The target was a DUF3795 domain-containing protein.

Target sequence: MTENTVKRFPIIGACGLDCGLCPRHHTDGVSRCPGCAAKGAGEWNCGTLQRCCVQEHRLECCAQCLESDGCRSLERVMDQSIKGDSFISYLPVPANLQLIRDLGIVEAARRQDARVTFLEGLLNTHNDGRSKGFYCLAVQLLPLAELQAAVNVLSADLARIPDAKPRAAMLREAFDELASRKGLQLKLRRPKKEKVL

Starting minibinder sequence: QFNFTEEELDEVYDVLENLKFYVKHKYGVDVEEIPIDESFLKKLIKELGDGSRDEFLDKLQKMFDNDPDKFYELYKQ

Folding the sequences together gives this model.
Amino acid sequence: MTENTVKRFPIIGACGLDCGLCPRHHTDGVSRCPGCAAKGAGEWNCGTLQRCCVQEHRLECCAQCLESDGCRSLERVMDQSIKGDSFISYLPVPANLQLIRDLGIVEAARRQDARVTFLEGLLNTHNDGRSKGFYCLAVQLLPLAELQAAVNVLSADLARIPDAKPRAAMLREAFDELASRKGLQLKLRRPKKEKVL
Amino acid sequence: QFNFTEEELDEVYDVLENLKFYVKHKYGVDVEEIPIDESFLKKLIKELGDGSRDEFLDKLQKMFDNDPDKFYELYKQ
């Protein structure tokens, strides 16, 4: 019996998404996504693009695919990166794919793992039950070194605050300031459709 | 209707998007076939709410984490 291919680096999405920084990946309950084509992830985790890339082509990411030029499935992901986000930001997808093309999957995974480790630190220490999505997005969009420096600057203040909610508020302010200096908002970009709410 | 702040509203939509994607992954329903309208939001609030916006947001996040199938059950009603 042949088992489905399991990726070496599930924290990197086959489509270029930051699966290691996804709020679903950092969920302990039944909604948890174990990562792109991870052991136990099943064939429906990310649909036909993942199956094509991982099961059919035996690749870690579409950036490695010789057929990626003109690929409709990848073009839809690239179009999404322009049009807006969903449960995770698509903004970094073009740069993520280019990084893999430039440096290879092993180096890209090493850099992603460093971001994941930093994110896990935020979630383990400063999660107030409502900030997981914010932390995931901040780590997805901002340079890791600047995030680390911001936390280091706040470390004494954070250590004095026993409750996670005020610590999270302090971190939100700091990360929003970093984003603002780069012309970014730490919000998922919603498609332009009439809001029902 | 609920006087959510902009930040609270963003949070609601983010969790709802995660729930829709969970349903797509598990049941094969296209996410565009799960529109969030006022009727459905009222069902969510009746199921989760006790009147506090903060408690509603807490419970919505917990529904995603621990009982996302309930979201789909409410949608299908």
């Amino acid at each position: 019996m042949t088992e489905n291919t399991v990726k070496r680096f599930p924290i990197i999405g086959a489509c270029g998404l930051d699966c290691g920084l996804c709020p679903r990946h950092h969920t302990d309950g039944v909604s948890r996504c174990p990562g792109c084509a991870a052991k136990g992830a099943g064939e429906w985790n990310c649909g036909t693009l993942q199956r094509c890339c991982v099961q059919e082509h035996r690749l870690e990411c579409c950036a490695q695919c010789l057929e990626s030029d003109g690929c409709r499935s990848l073009e839809r992901v690239m179009d999404q990166s322009i049009k807006g986000d969903s449960f995770i930001s698509y903004l970094p997808v073009p740069a993520n794919l280019q990084l893999i093309r430039d440096l290879g999957i092993v180096e890209a995974a090493r850099r992603q793992d460093a971001r994941v480790t930093f994110l896990e630190g935020l979630l383990n220490t400063h999660n107030d039950g409502r900030s997981k999505g914010f932390y995931c997005l901040a780590v997805q969009l901002l340079p890791l070194a600047e995030l680390q420096a911001a936390v280091n600057v706040l470390s004494a203040d954070l250590a004095r605050i026993p409750d996670a909610k005020p610590r999270a508020a302090m971190l939100r302010e700091a990360f929003d300031e970093l984003a603002s200096r780069k012309g970014l908002q730490l919000k998922l970009r919603r498609p332009k459709k009439e809001k029902v709410l | 209707q609920f006087n959510f702040t902009e930040e609270e509203l963003d949070e609601v939509y983010d969790v709802l998007e995660n729930l829709k994607f969970y349903v797509k992954h598990k049941y094969g329903v296209d996410v565009e076939e799960i529109p969030i309208d006022e009727s459905f939001l009222k069902k969510l609030i009746k199921e989760l709410g006790d009147g506090s916006r903060d408690e509603f947001l807490d419970k919505l996040q917990k529904m995603f984490d621990n009982d996302p199938d309930k979201f789909y059950e409410l949608y299908k009603q």

All structures and changes in binding described here came from prediction, not from experiment.

The first mutant replaced E with K at position 11, in the binder's first helix, where the glutamate had lain against target R130 and formed a salt bridge with it. The mutant was predicted to bind far worse than the starting design, which remained the incumbent. No reliable pose emerged, probably because the replacement turned an attraction to the arginine into a repulsion.

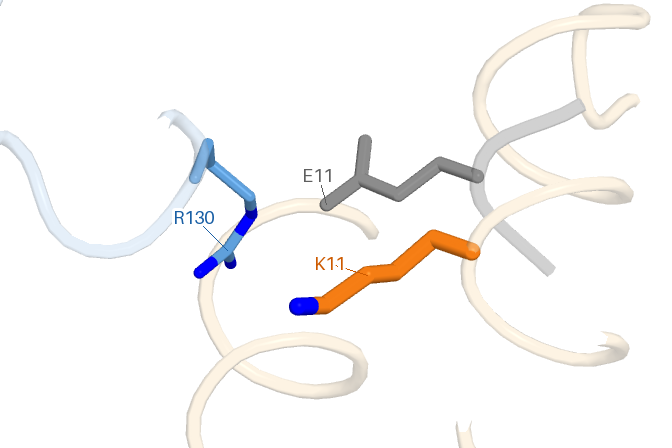
E to K at binder position 11 beside target R130, with the old side chain in gray, the new one in orange and the target in blue. Here and below, any dashes link polar atoms that lie close in one sampled model; the text goes by what most predictions agree on, which may be fewer bonds.

Farther along that helix, F to N at position 21 replaced a ring that had rested on target F87. This mutant was predicted to bind better and became the incumbent. The asparagine still touched F87 and also hydrogen-bonded to target R24, while binder N18 gained contact with target P23 and binder Y22 with R24. A small amide apparently suited a site bordered by both an aromatic ring and an arginine.

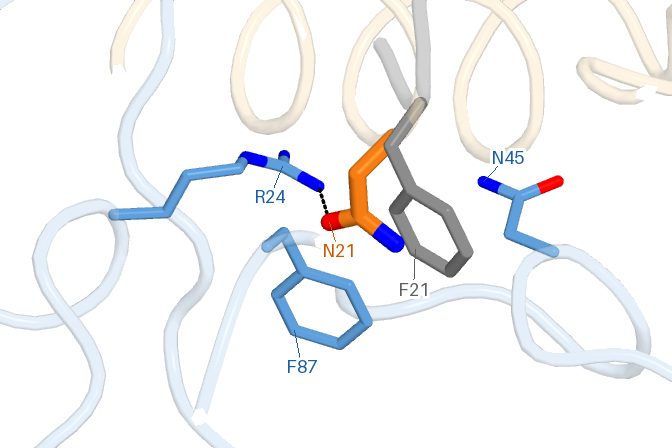
F to N at binder position 21, with target R24, N45 and F87.

D to Y at position 65, in the third helix, was made on this N21 background. The aspartate had touched target T27 and paired with target K132, and its backbone had hydrogen-bonded to that of target V30. Predicted binding was far worse, and the complex could not be modelled with confidence. Loss of the negative charge facing K132 was a likely cause, perhaps compounded by the ring's bulk.

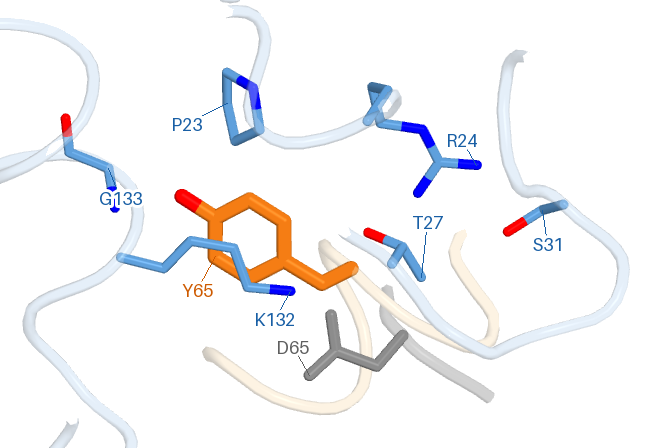
D to Y at binder position 65, with target P23, R24, T27, S31, K132 and G133.

In the second helix, L to Q at position 41 replaced a leucine that had leaned on target L197. The mutant was predicted to bind worse than the incumbent. Glutamine made no persistent target contact, and binder D14 and N18 lost touch with target L188 and P23, respectively. These distant losses suggested that a polar residue here might disturb the binder's own packing.

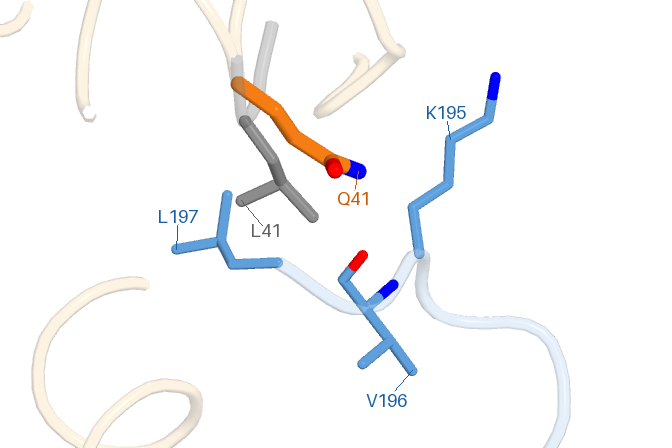
L to Q at binder position 41, with target K195, V196 and L197.

D to Y at position 54 replaced a third-helix aspartate that had formed a salt bridge with target R130. The prediction was for worse binding. The tyrosine lay against target R130 and K165, but the binder shifted, gaining contacts with target R190 and K193 and losing, among others, the salt bridge from binder D10 to target K187. Packing against basic side chains seemed a poor substitute for pairing with their charge.

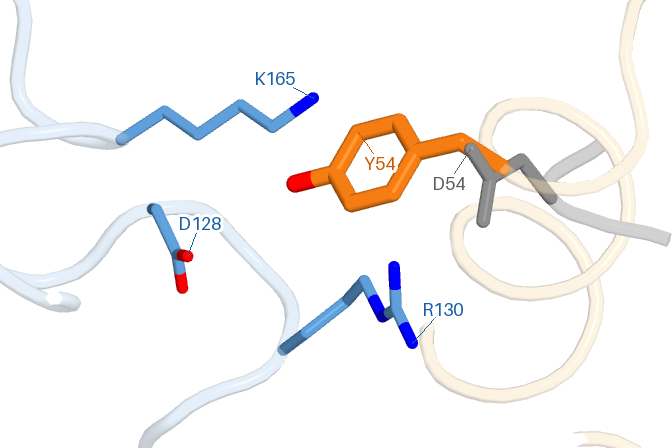
D to Y at binder position 54, with target D128, R130 and K165.

The next mutant carried N to W at position 18, where the first-helix asparagine had touched target P23 and hydrogen-bonded to the backbone of target F87. It was predicted to bind far worse, with no dependable placement on the target. The large indole was probably too bulky for this part of the interface.

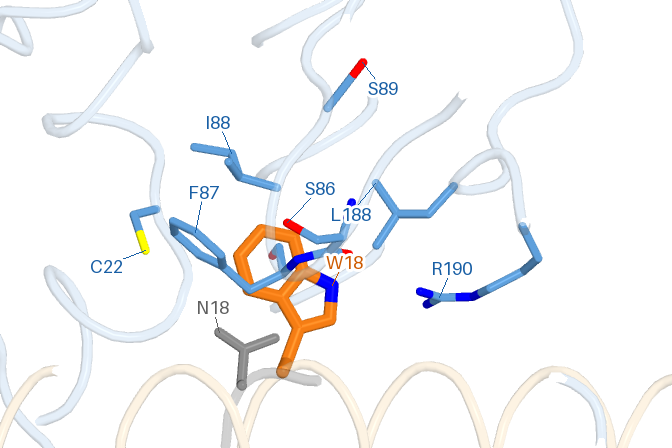
N to W at binder position 18, overlaid on the incumbent's pose, with target residues including C22, S86, F87, L188 and R190.

One helical turn away, Y to D at position 22 replaced a tyrosine that had packed against target R24 and S31. Binding was predicted to be far worse, and the pose was left unresolved. Although aspartate can pair with arginine, such a short side chain presumably could not supply the broad surface of the ring.

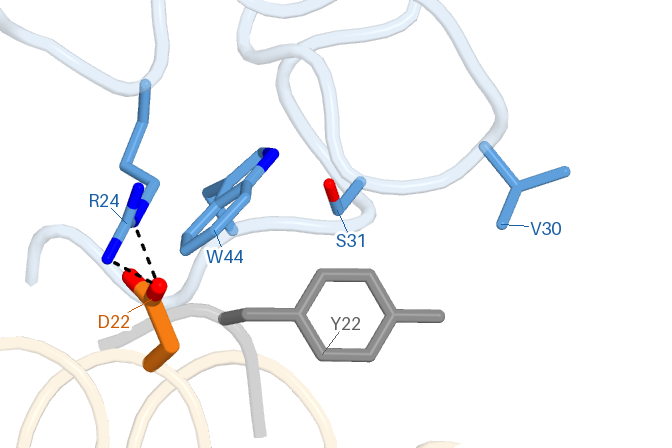
Y to D at binder position 22, with target R24, V30, S31 and W44.

D to K at position 65 again replaced the aspartate that had met target T27, V30 and K132. This mutant was predicted to bind far worse than the incumbent and yielded no trustworthy pose. Lysine would have set a positive charge opposite K132. Together with the tyrosine result, this suggested that the site depended on a compact acidic residue.

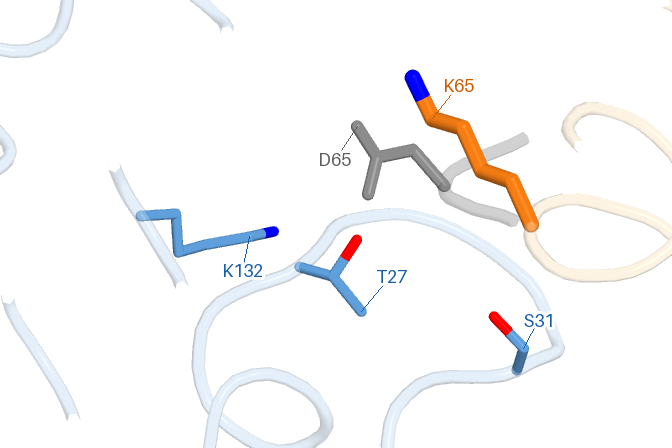
D to K at binder position 65, with target T27, S31 and K132.

D to M at position 54 put a flexible, uncharged side chain in place of the aspartate paired with target R130. Worse binding was predicted. Methionine only grazed R130, and the binder moved, picking up contacts with target P191, K193 and K195 while losing those with target S86 and L188. As with tyrosine, the missing charge was the simplest explanation.

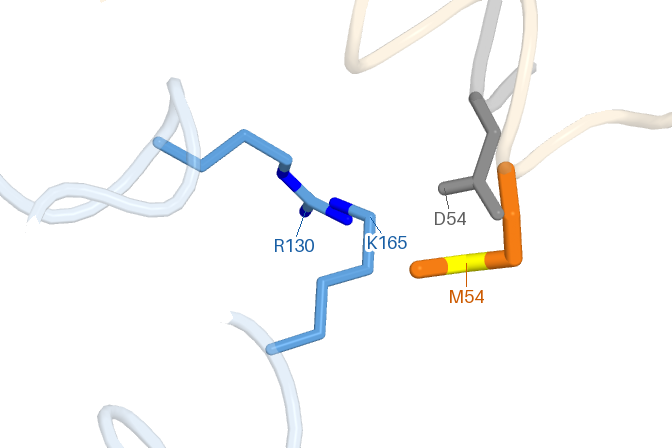
D to M at binder position 54, with target R130 and K165.

N to A at position 18 removed the amide of the residue that had contacted target P23 and the backbone of target F87. The mutant was predicted to bind about as well as the incumbent, which was retained. Alanine hardly reached F87, and the pose shifted so that new contacts, including a salt bridge from binder D14 to target K187, accompanied losses elsewhere. The asparagine's hydrogen bond thus appeared dispensable, supporting size as the problem with tryptophan.

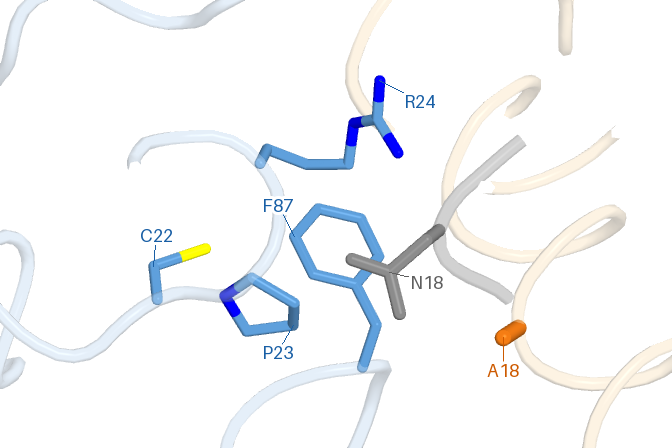
N to A at binder position 18, with target C22, P23, R24 and F87.

Early in the first helix, L to F at position 9 replaced another leucine that had rested on target L197. This mutant was predicted to bind worse. The phenylalanine no longer packed against L197 and merely brushed target R190 and K195, so the rigid ring may have fitted less well. An unfavorable approach between binder E17 and target E194 also disappeared, evidently without making up the difference.

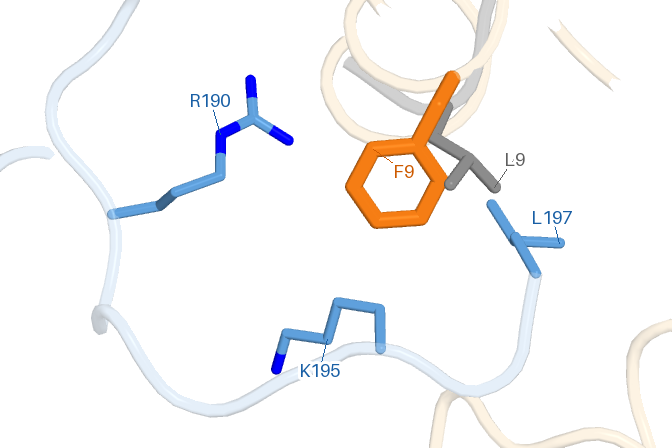
L to F at binder position 9, with target R190, K195 and L197.

Q to N at position 61 shortened a third-helix residue that had made only glancing contact with target G129 and K132. Predicted binding was essentially unchanged, and the incumbent stood. The asparagine was similarly peripheral, skimming target G129 and R130, and binder E17 was again no longer close to target E194. Neither amide seemed to contribute much.

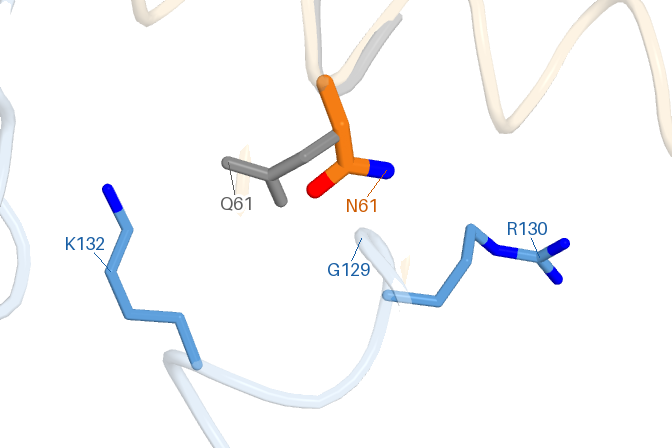
Q to N at binder position 61, with target G129, R130 and K132.

Y to N at position 22 substituted a neutral amide for the ring lying against target R24 and S31. The mutant was predicted to bind far worse. It adopted a different pose, in which the asparagine had no lasting contact with the target. Because both small polar residues had fared so poorly here, loss of the ring was a likelier cause than the aspartate's charge.

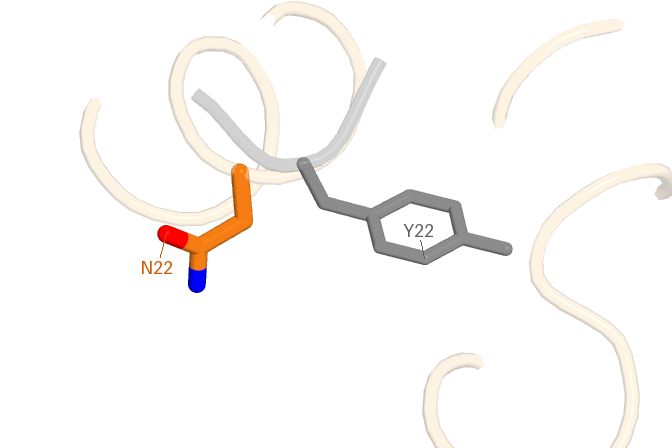
Y to N at binder position 22, with the incumbent overlaid on the mutant's pose and no target residue near enough to be drawn.

Y to W at position 22 exchanged the same tyrosine, with its contacts to target R24 and S31, for a larger aromatic residue. The mutant was predicted to bind worse, though less severely than those with aspartate or asparagine. Tryptophan kept S31 but lost R24, and the hydrogen bond from binder H25 to R24 also vanished, as did contacts with target P23 and L188. An aromatic surface seemed to help, with tyrosine's shape fitting more closely.

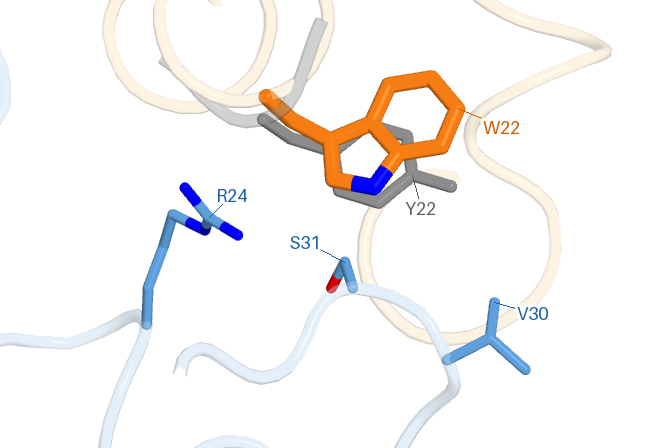
Y to W at binder position 22, with target R24, V30 and S31.

In the third helix, D to E at position 58 lengthened an acidic residue that had formed a salt bridge with target R130. Better binding was predicted, and this mutant, carrying both N21 and E58, became the incumbent. The glutamate lay along target G129 and R130 and formed its salt bridge with target K165 instead. Binder D54 also engaged K165, and binder D65 gained a backbone hydrogen bond to target S31, although binder E11 and N18 each lost some packing. The extra methylene probably let the charge reach the lysine while adding contact with the loop.

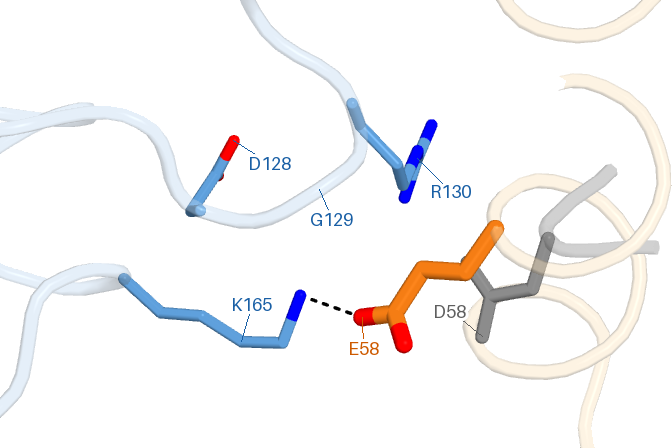
D to E at binder position 58, with target D128, G129, R130 and K165.

On the new incumbent, L to E at position 57 replaced the neighboring leucine, which had packed against target R130. The mutant was predicted to bind far worse, and no convincing pose was obtained. With binder E11, D54 and E58 already around that arginine, another carboxylate may have crowded like charges together while removing a useful nonpolar surface.

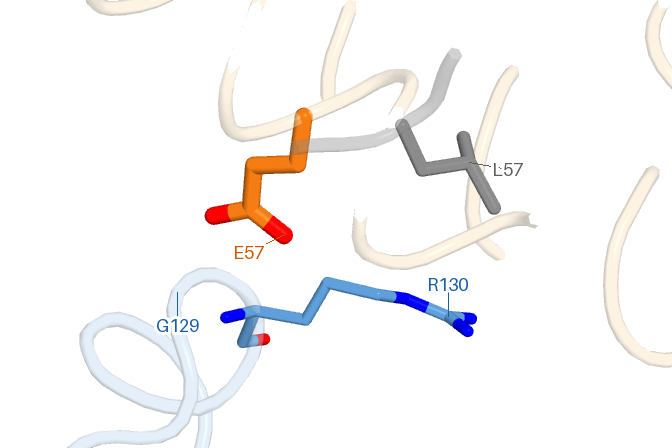
L to E at binder position 57, overlaid on the incumbent's pose, with target G129 and R130.

F to Y at position 64 added a hydroxyl to a third-helix ring that had packed against target R24 and S31, with a backbone hydrogen bond to S31. This mutant was predicted to bind worse. The tyrosine instead touched target F87 and made a backbone-mediated hydrogen bond with R24. The binder shifted, gaining hydrogen bonds to target R190 but losing the salt bridges of binder D10 and E11 to target K187 and R130, respectively. The original pose may have had no room for the hydroxyl.

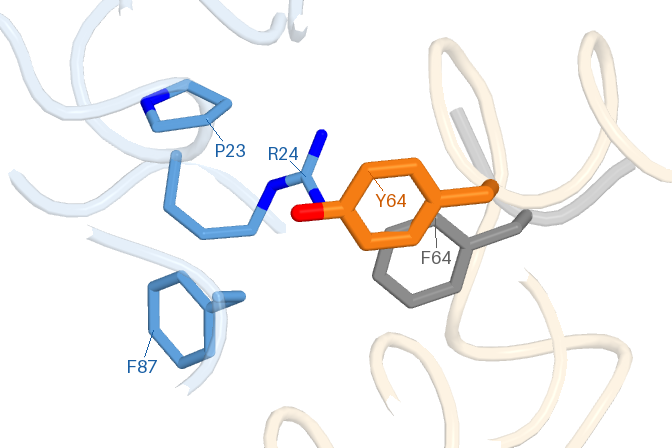
F to Y at binder position 64, with target P23, R24 and F87.

L to N at position 41 replaced the second-helix leucine, which in this incumbent had no consistent target contact. Predicted binding was worse. The asparagine did touch target L197, but the pose moved, binder E17 left target S86 and F87, and binder N21 lost its hydrogen bond to target R24. Contact with L197 therefore did not explain the results at this position, and the leucine more plausibly supported the binder's fold.

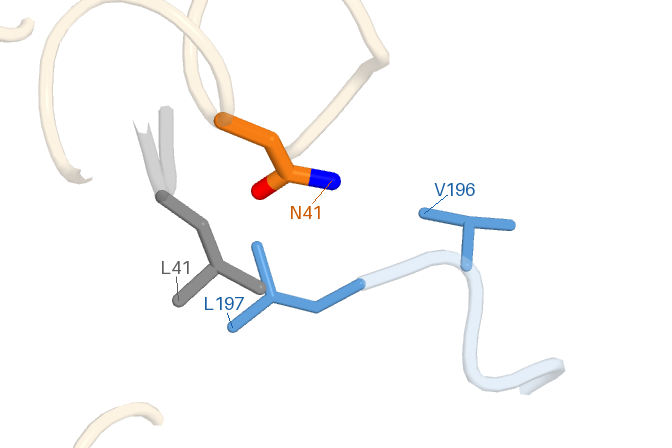
L to N at binder position 41, with target V196 and L197.

The best design overall combined F to N at position 21 with D to E at position 58. It had a confidently modelled interface and was predicted to bind far better than the starting design.

Final sequence: QFNFTEEELDEVYDVLENLKNYVKHKYGVDVEEIPIDESFLKKLIKELGDGSRDEFLEKLQKMFDNDPDKFYELYKQ

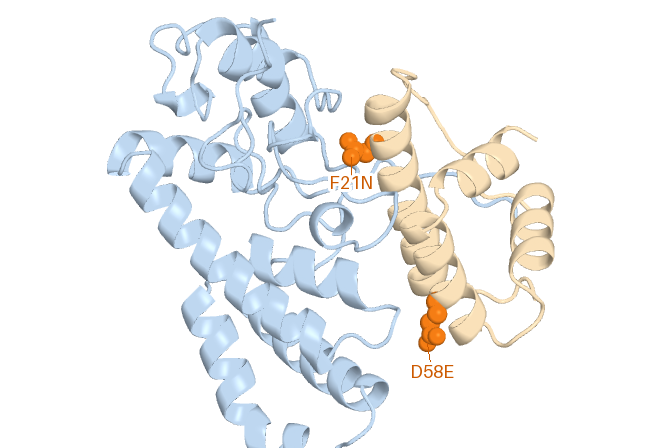
The final complex, with the target in pale blue, the binder in pale orange and the side chains that differ from the start as orange spheres.

Overall, the predictions favored acidic binder residues facing the target's basic side chains: E11, D54 and E58 around target R130 and K165, and D65 opposite target K132. Glutamate was preferred to aspartate at position 58, while nonpolar L57 was preferred to a further acid. Around target R24, S31 and F87, the predictions favored asparagine at binder position 21, tyrosine at 22 and phenylalanine at 64. Position 18 accepted a small residue, position 61 took either amide, and leucine was the best residue tried at 9 and 41. Binder D10, Y13, D14, E17, H25, E33 and P68 also contacted the target but were never varied. The replacements to avoid, by these predictions, were those that removed or reversed the negative charges, enlarged positions 9, 18, 22 or 64, stripped the ring from position 22, or made positions 41 or 57 polar.